Interviewer: The target is a filamentous hemagglutinin from Bacillota, possibly just one domain of it: MKSSSGGNHPRSASEGTVKDTNEGLYKRGGFRKGARANAESEAPKNVSGKMICPTCGKDIPDSITINTKNGPVKRIGYDLDHYPDTWAERVASMKAGEVPPTRAEVLDEYNARLRVQCHECNISHKYEGVEGTYKGVNKDD

The starting design is a 64-residue minibinder: MYEFIENAADEYFVYKDSLGLEEMSDAKIVKALRKYLDKKGIKIDLSDSQILYYYKRYKKELDQ

Co-folded model of the target and the binder:
Amino acid sequence: MKSSSGGNHPRSASEGTVKDTNEGLYKRGGFRKGARANAESEAPKNVSGKMICPTCGKDIPDSITINTKNGPVKRIGYDLDHYPDTWAERVASMKAGEVPPTRAEVLDEYNARLRVQCHECNISHKYEGVEGTYKGVNKDD
Amino acid sequence: MYEFIENAADEYFVYKDSLGLEEMSDAKIVKALRKYLDKKGIKIDLSDSQILYYYKRYKKELDQ
């Protein structure tokens, strides 16, 4: 046996993708009805009682249409946003702990501290961790 | 408790949430779950109603 030139060559850097943050234990899961209802209850509202986006102030429509390869699809008008810590930050924090969480604990964290945000603001990534300045009219009770 | 169904359900939830959809019919849910299991090479001998039973039990636990 001789082969010196070590076949242990470091693999060329794998083409990293954002999917690397969703390994088995730390995979995203479903948003719970209670967590969604809480985020909707806490969302800023306009004078008509309609939710507004905390980061851009626009009314959140009841639904929006997105284009998919199979044609247009009607969807809910907002996204749930992990705030102030992004999901990636929460995963990093859980991985830094001395003891790994259980899957149940990961799902609890996935459903913690969620805010309503319009789809456009959410997919822009401009407002990650940014406090929304649009408070609506339900701020002074 | 069928962990592989729970894993398939989590993938379904992520997909559904990525499209902003709230609910699909039971038939579409079963189809999505079977597609995931087939992709993972997991062979199951369960009826659609059995798959739905475990899925709905898992979702009920999640929704508390």
């Amino acid at each position: 046996m001789k082969s010196s030139s070590g076949g242990n060559h470091p693999r060329s850097a794998s083409e990293g993708t954002v999917k690397d943050t969703n390994e088995g234990l730390y995979k995203r899961g479903g948003f719970r009805k209670g967590a969604r209802a809480n985020a909707e209850s806490e969302a800023p509202k306009n004078v008509s009682g309609k939710m507004i986006c905390p980061t851009c102030g626009k009314d959140i429509p009841d639904s929006i249409t997105i284009n998919t390869k199979n044609g247009p699809v009607k969807r809910i008008g907002y996204d749930l946003d992990h705030y102030p810590d992004t999901w990636a930050e929460r995963v990093a924090s859980m991985k830094a702990g001395e003891v790994p969480p259980t899957r149940a604990e990961v799902l609890d964290e996935y459903n913690a501290r969620l805010r309503v945000q319009c789809h456009e603001c959410n997919i822009s990534h401009k407002y990650e961790g940014v406090e929304g300045t649009y408070k609506g009219v339900n701020k002074d009770d | 408790m069928y962990e592989f169904i729970e894993n398939a359900a989590d993938e379904y939830f992520v997909y559904k949430d990525s499209l902003g959809l709230e609910e699909m019919s039971d038939a579409k849910i079963v189809k999505a779950l079977r597609k995931y299991l087939d992709k993972k090479g997991i062979k199951i001998d369960l009826s659609d109603s059995q798959i739905l039973y475990y899925y709905k039990r898992y979702k009920k636990e999640l929704d508390q």

Where do they meet?

Designer: Mainly along a target loop from Lys27 to Arg32, with two glycines and Phe31 among its basic residues. Nearby are Lys33, Arg36, Arg103 and Leu107 in helices, and Ile66 and Val73 through Ile76 in strands. The binder lays its first helix along that loop, reaches the strands with the loop that follows, and touches Arg32 and Lys33 with the end of its third helix. Every structure and outcome here is computed, and none is measured. Each variant is compared with its parent, the best design so far.

Interviewer: Start with the binder's Phe13 to Ile and Gly20 to Asp. Phe13 rests on the target's Gly30, and Gly20 shares a backbone hydrogen bond with its Ile76. What is the net effect on binding?

Designer: A predicted net loss, with no reliable placement of the binder. A side chain at position 20 may disturb the backbone pairing, but either mutation could be responsible.

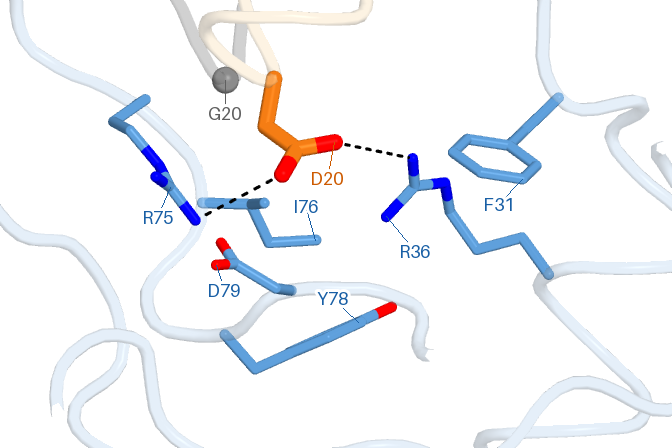
Gly20 to Asp near the target's Arg75 and Ile76, with the old residue gray, the new side chain orange and target residues blue. Throughout, dashed lines are the polar contacts of just the one model drawn; the description keeps to bonds found in a majority of the models.

Interviewer: The binder's Glu11 lies against the target's Lys27 and forms a salt bridge with it. How does Glu11 to Asp alter recognition?

Designer: Predicted recognition improves, and this becomes the parent. Asp11 keeps the salt bridge without the packing, and the binder shifts. The shorter acid may allow a better seat while still supplying the charge.

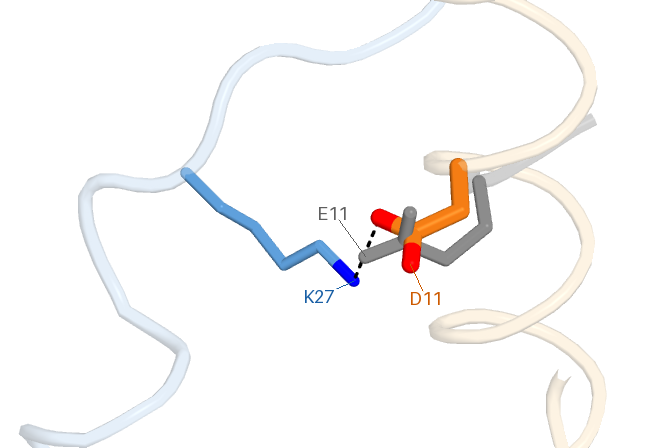
Glu11 to Asp beside the target's Lys27.

Interviewer: Now Asp17 to Lys, Tyr58 to Phe and Leu62 to Ser. Asp17 lies on the target's Phe31, Tyr58 grazes its Leu107, and Leu62's backbone hydrogen-bonds to its Arg32. True or false: these boost affinity.

Designer: False; predicted affinity falls sharply, and the docking becomes uncertain. Lysine is plausibly unwelcome on such a basic surface, though the three mutations can't be separated.

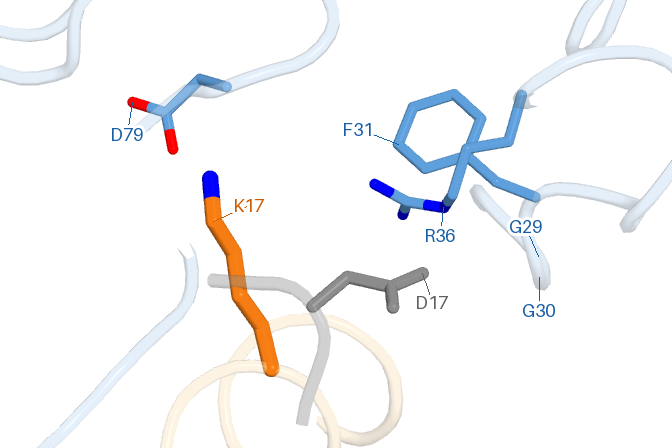
Asp17 to Lys, overlaid on the parent's pose, near the target's Phe31 and Arg36.

Interviewer: Take Leu62 to Ala alone, where the backbone bonds to the target's Arg32. Which binds more strongly, variant or parent?

Designer: The parent, by a wide predicted margin; the variant finds no dependable binding mode. Alanine has the same backbone atoms, so that bond doesn't explain the result.

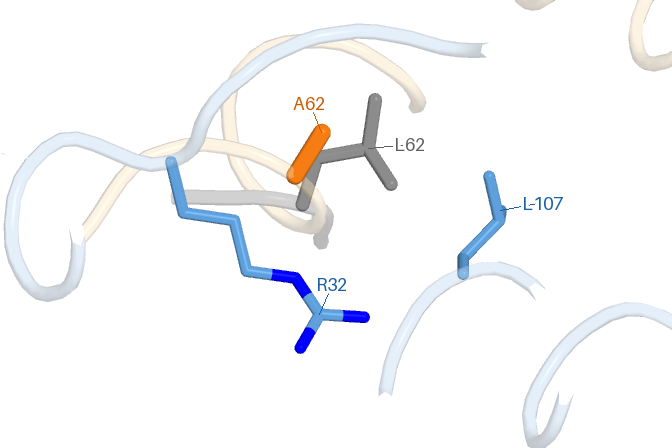
Leu62 to Ala, overlaid on the parent's pose, near the target's Arg32 and Leu107.

Interviewer: Asp17 sits on the target's Phe31, and Leu19 brushes its Ile66 and Arg75. Is Asp17 to Ser with Leu19 to Asn harmful or helpful?

Designer: Very harmful, according to the prediction, which leaves the binder's position unresolved. The pair removes both a negative charge and a hydrophobic side chain, and either could matter.

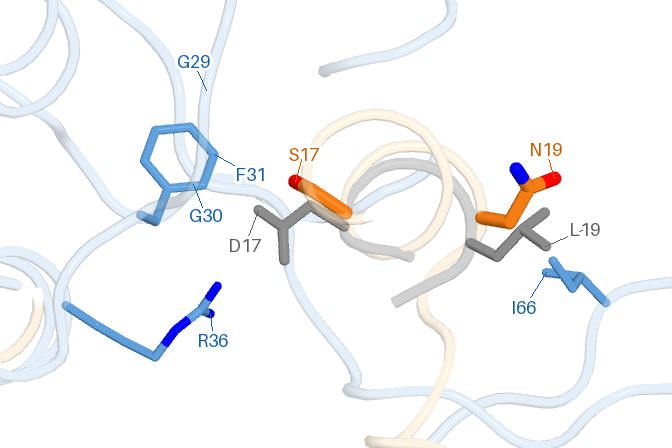
Asp17 to Ser and Leu19 to Asn, overlaid on the parent's pose, near the target's Phe31, Arg36 and Ile66.

Interviewer: What is the net effect of just Leu19 to Ile, at that light contact with Ile66 and Arg75?

Designer: A computed loss, with no trustworthy pose. So slight a contact explains little. Isoleucine branches close to the backbone and may suit the end of this helix less well than leucine.

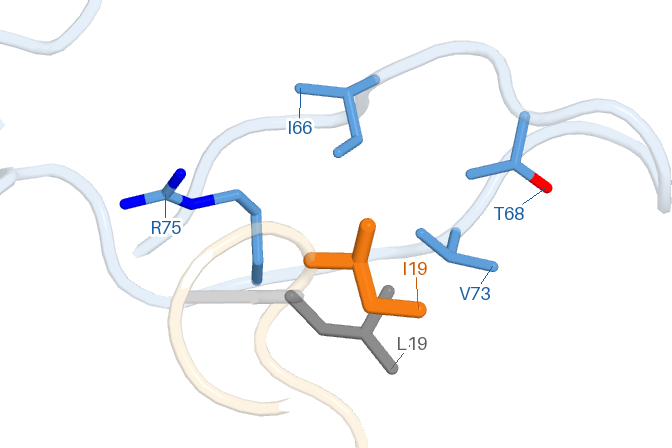
Leu19 to Ile near the target's Ile66, Val73 and Arg75.

Interviewer: How does recognition change with Asp17 to Asn and Asp45 to Ser? Asp17 touches the target's Phe31, while Asp45, in a binder loop, has no lasting contact.

Designer: It worsens greatly in the prediction, and no clear complex emerges. Asparagine keeps roughly the shape of aspartate, which suggests charge matters at 17, but Ser45 could also affect the fold or the overall attraction.

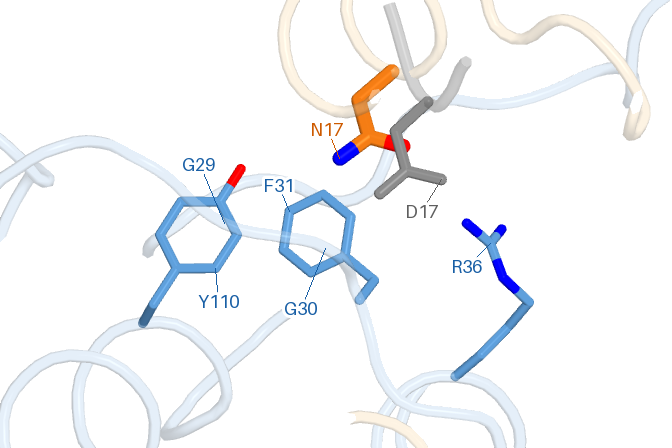
Asp17 to Asn near the target's Phe31 and Arg36.

Interviewer: Gly20 pairs its backbone with the target's Ile76. True or false: Gly20 to Leu raises affinity.

Designer: False; expected affinity drops steeply, with no settled placement. Glycine can adopt backbone angles and make close approaches that other residues can't. Needing either would fit both this result and the Asp20 variant.

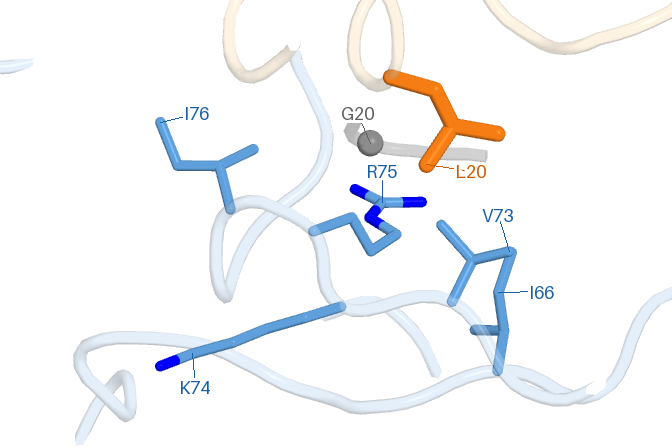
Gly20 to Leu beside the target's Val73 through Ile76.

Interviewer: In the current parent, Phe13 covers the target's Gly29 and Gly30. How does Phe13 to Leu rank?

Designer: The variant is predicted to bind more strongly and takes over as parent. Leu13 lies on Gly30 alone, the pose shifts, and the binder's Asp63 gains a hydrogen bond to the backbone of the target's Lys33. Glycines leave the target's backbone exposed, and a smaller hydrophobic group may settle on it more comfortably.

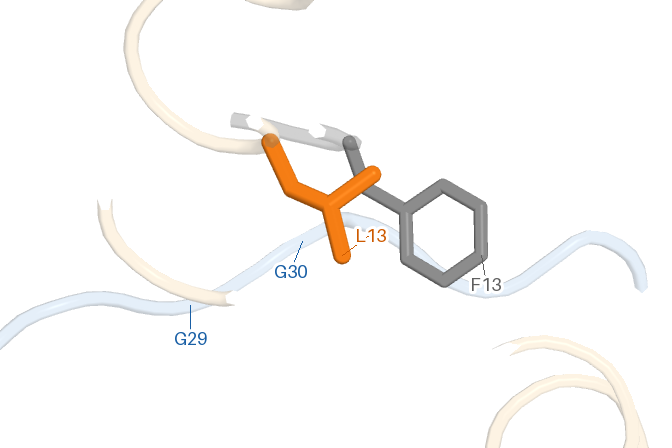
Phe13 to Leu against the target's Gly29 and Gly30.

Interviewer: On this new parent, Leu62's backbone still bonds to the target's Arg32. Is Leu62 to Ala harmful or helpful here?

Designer: Strongly harmful, the prediction says, and the binder can't be placed with confidence. Leucine may help support the helix end in these parents, but the contacts don't show why.

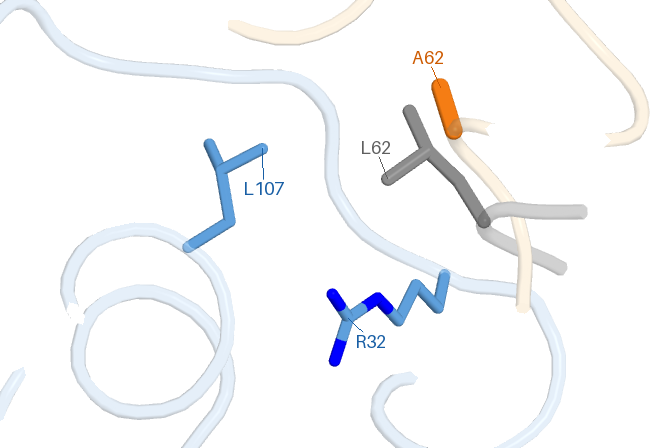
Leu62 to Ala near the target's Arg32 and Leu107.

Interviewer: Asp17 now both lies on the target's Phe31 and hydrogen-bonds to its backbone, and Ser18 skims its Arg75. What is the net effect of Asp17 to Ser with Ser18 to Thr?

Designer: A net loss in predicted binding. Ser17 keeps both Phe31 contacts, touches Gly30 and bonds to Arg36 through its own backbone, while Thr18 makes only glancing contacts. The binder moves, with Leu19 replacing Gly20 as the partner of Ile76, and Asp10 and Leu13 lifting off the target's glycines. Those losses may outweigh the new contacts.

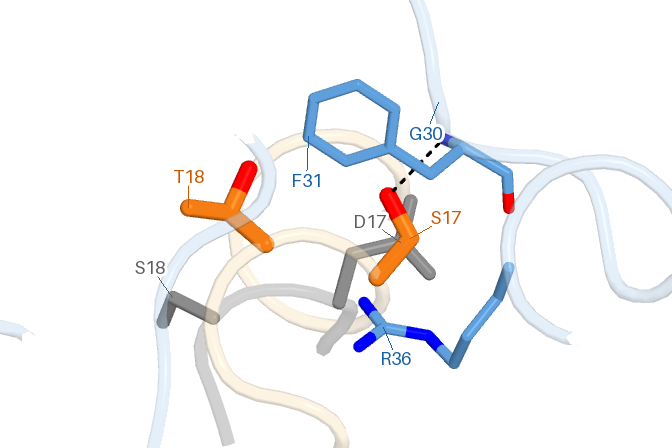
Asp17 to Ser and Ser18 to Thr, with the parent overlaid on the new pose, near the target's Gly30, Phe31 and Arg36.

Interviewer: How about recognition after Asp17 to Asn and Leu19 to Tyr? Asp17 holds the target's Phe31, and Leu19 just reaches its Ile66 and Arg75.

Designer: Modelled recognition is much worse, with no convincing pose. Lost charge at 17 or added bulk at 19 could account for it.

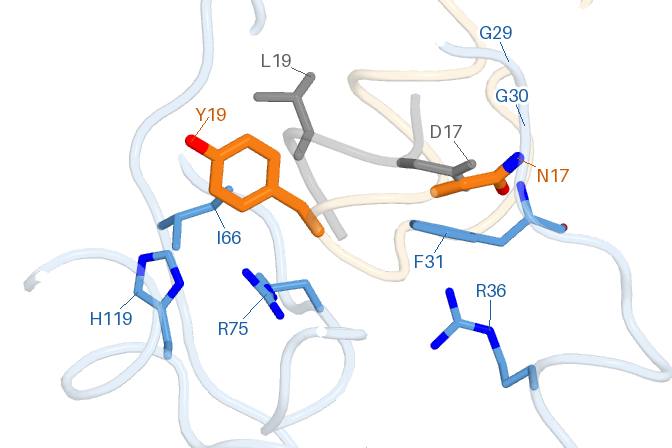
Asp17 to Asn and Leu19 to Tyr near the target's Phe31, Arg36, Ile66 and Arg75.

Interviewer: Consider Asp11 to Ser, Leu13 to Phe and Asp17 to Ser. In this parent they respectively graze the target's Lys27, rest on Gly30 and bond to Phe31. True or false: affinity goes up.

Designer: False; computed affinity goes far down, and the arrangement is uncertain. The variant restores the less favored phenylalanine and removes two acids facing a basic site, so several causes are plausible.

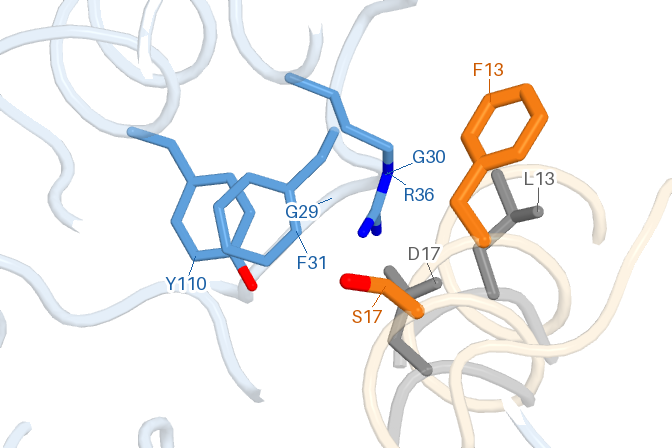
Asp17 to Ser and Leu13 to Phe near the target's Gly29, Gly30, Phe31 and Arg36.

Interviewer: Rank Asp10 to Val, Ser18 to Glu and Leu21 to Asp against the parent. Asp10 lies on the target's Gly29 and salt-bridges to Arg103, Ser18 brushes Arg75, and Leu21 leans on Val73 and Arg75.

Designer: The parent is predicted to be far stronger, and the variant has no credible docking. Valine can't make that salt bridge, and aspartate is a poor substitute for hydrophobic packing. Glu18 can't be judged in such company.

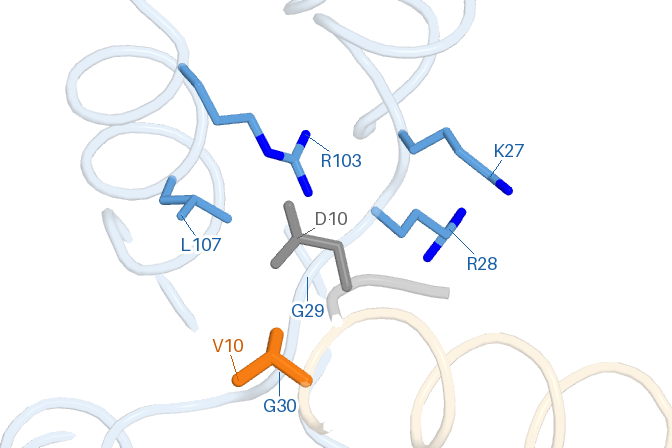
Asp10 to Val near the target's Gly29 and Arg103.

Interviewer: Is Ser18 to Asp with Lys59 to Arg harmful or helpful? Ser18 has only that faint touch on the target's Arg75, and Lys59 has no consistent contact.

Designer: Helpful, by the prediction, so both carry forward. In a shifted pose, Asp18 forms a salt bridge with the target's Arg28, and its backbone bonds to Arg75. Arg59 makes no steady contact. The new charge pair is the likelier cause, though no variant isolates it.

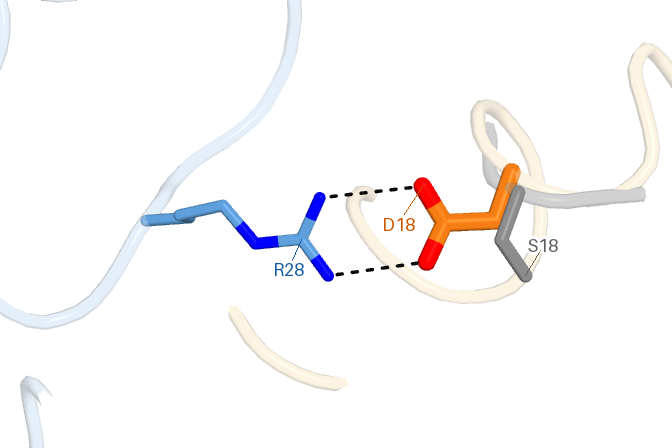
Ser18 to Asp beside the target's Arg28.

Interviewer: Next come Met24 to Gln, Ala32 to Met and Leu62 to Ala in the binder. The first two have no regular target contact, and Leu62 has its backbone bond to the target's Arg32. What is the net effect?

Designer: A predicted net gain, making this the parent. Ala62 keeps the bond, Gln24 and Met32 stay clear of the target, and as the pose shifts Asp18 loses its bond to Arg75. The contacts don't explain the gain. Ala62 fared badly twice on its own, so its effect seems to depend on the other mutations here or on those already inherited.

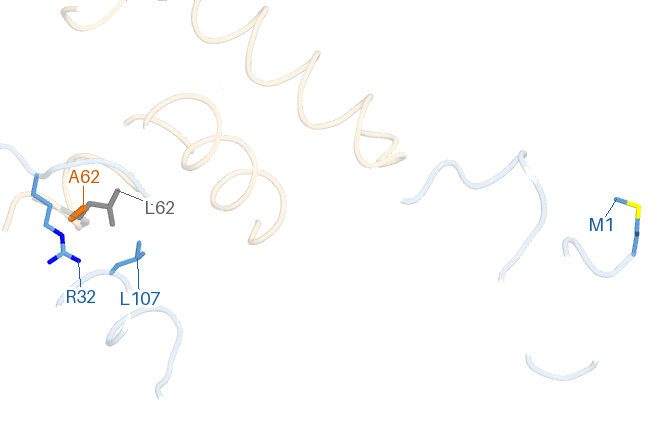
Leu62 to Ala near the target's Met1, Arg32 and Leu107.

Interviewer: Leu21 now only grazes the target's Val73, Lys74 and Arg75. How does Leu21 to Gly alter recognition?

Designer: Predicted recognition worsens greatly. Gly21 makes no stable contact and the binder moves. Asp18 regains its bond to Arg75, but Gly20 loses Ile76, and the binder's Asn7 loses a hydrogen bond to the target's Lys27. Leucine may steady the loop that presents Gly20, despite touching so little.

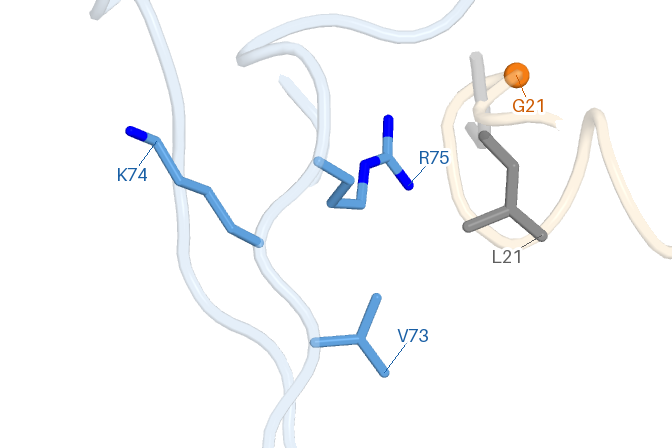
Leu21 to Gly beside the target's Val73, Lys74 and Arg75.

Interviewer: Asp10 rests on the target's Gly29 and pairs with its Arg103. True or false: Asp10 to Asn boosts affinity.

Designer: False; modelled affinity falls a long way. Asn10 hydrogen-bonds to Arg103 and to the backbone of Arg28, but the salt bridge is gone, the pose shifts, and Asn7 loses both its bonds to Lys27. With size nearly unchanged, this points to a need for negative charge, consistent with the Val10 variant.

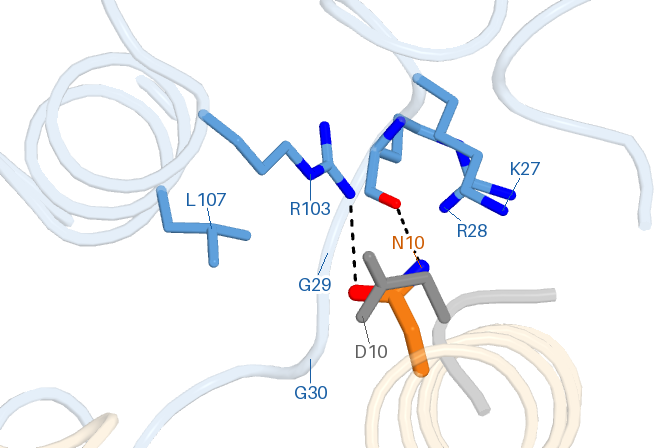
Asp10 to Asn near the target's Arg28, Gly29 and Arg103.

Interviewer: How does Leu21 to His with Tyr58 to Glu and Arg59 to Phe rank? In the parent they lightly touch the target's Val73 to Arg75 stretch, Leu107 and Phe31, respectively.

Designer: The parent is far ahead in predicted binding, and the variant's position is undetermined. Losing Leu21 may contribute, as with glycine, but the third-helix mutations could too.

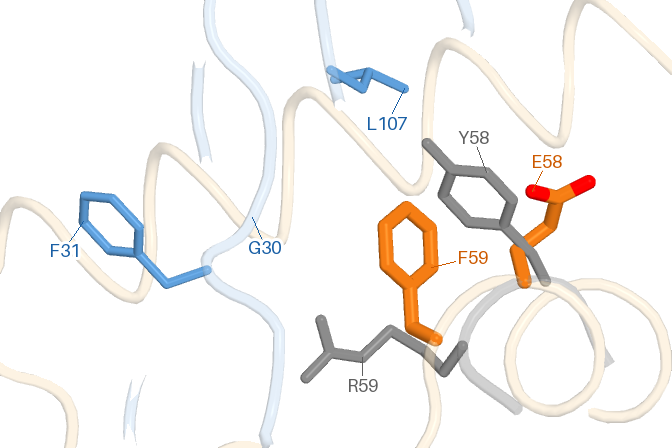
Tyr58 to Glu and Arg59 to Phe, overlaid on the parent's pose, near the target's Phe31 and Leu107.

Interviewer: Which design comes out best overall?

Designer: The one that added Gln24, Met32 and Ala62 to the inherited Asp11, Leu13, Asp18 and Arg59. Its predicted binding is far better than the starting design's, and its modelled interface is confident.

Its sequence is: MYEFIENAADDYLVYKDDLGLEEQSDAKIVKMLRKYLDKKGIKIDLSDSQILYYYKRYRKEADQ

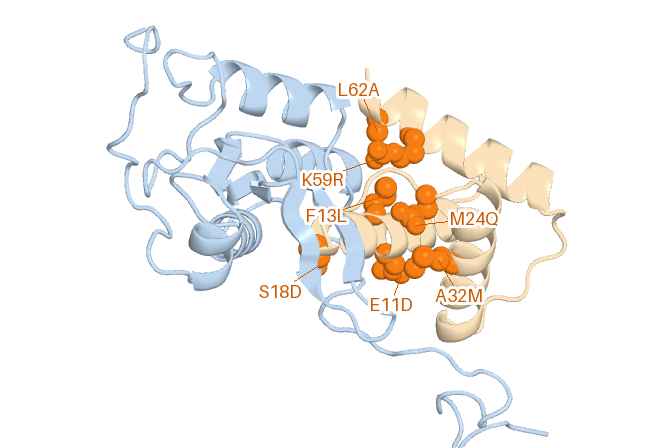
The whole final complex, with the target pale blue, the binder pale orange and side chains that differ from the start as orange spheres.

Interviewer: So what does this target want from a binder?

Designer: The predictions favor a helix that presents acids to its basic residues. The binder's Asp10 pairs with the target's Arg103, Asp11 with Lys27, Asp17 with Arg36, and Asp18 with Arg28. Single mutations support the charge at 10 and the shorter acid at 11, whereas 17 and 18 only ever change alongside other positions.

Between the acids, they favor modest hydrophobic side chains, with Leu13 and Val14 lying on the target's stretch from Arg28 to Gly30. Hydrogen bonds secure the edges: the binder's Asn7 to Lys27, Gly20 to Ile76, the backbone at 62 to Arg32, and Asp63 to the backbone of Lys33.

They disfavor neutralizing Asp10, adding a side chain at 20, and replacing the leucines at 19 and 21, however light their contacts look. Every variant that gives up Asp17 also ranks lower. At 62, alanine fares poorly alone yet appears in the best design, so that side chain has to be judged with the rest of the sequence.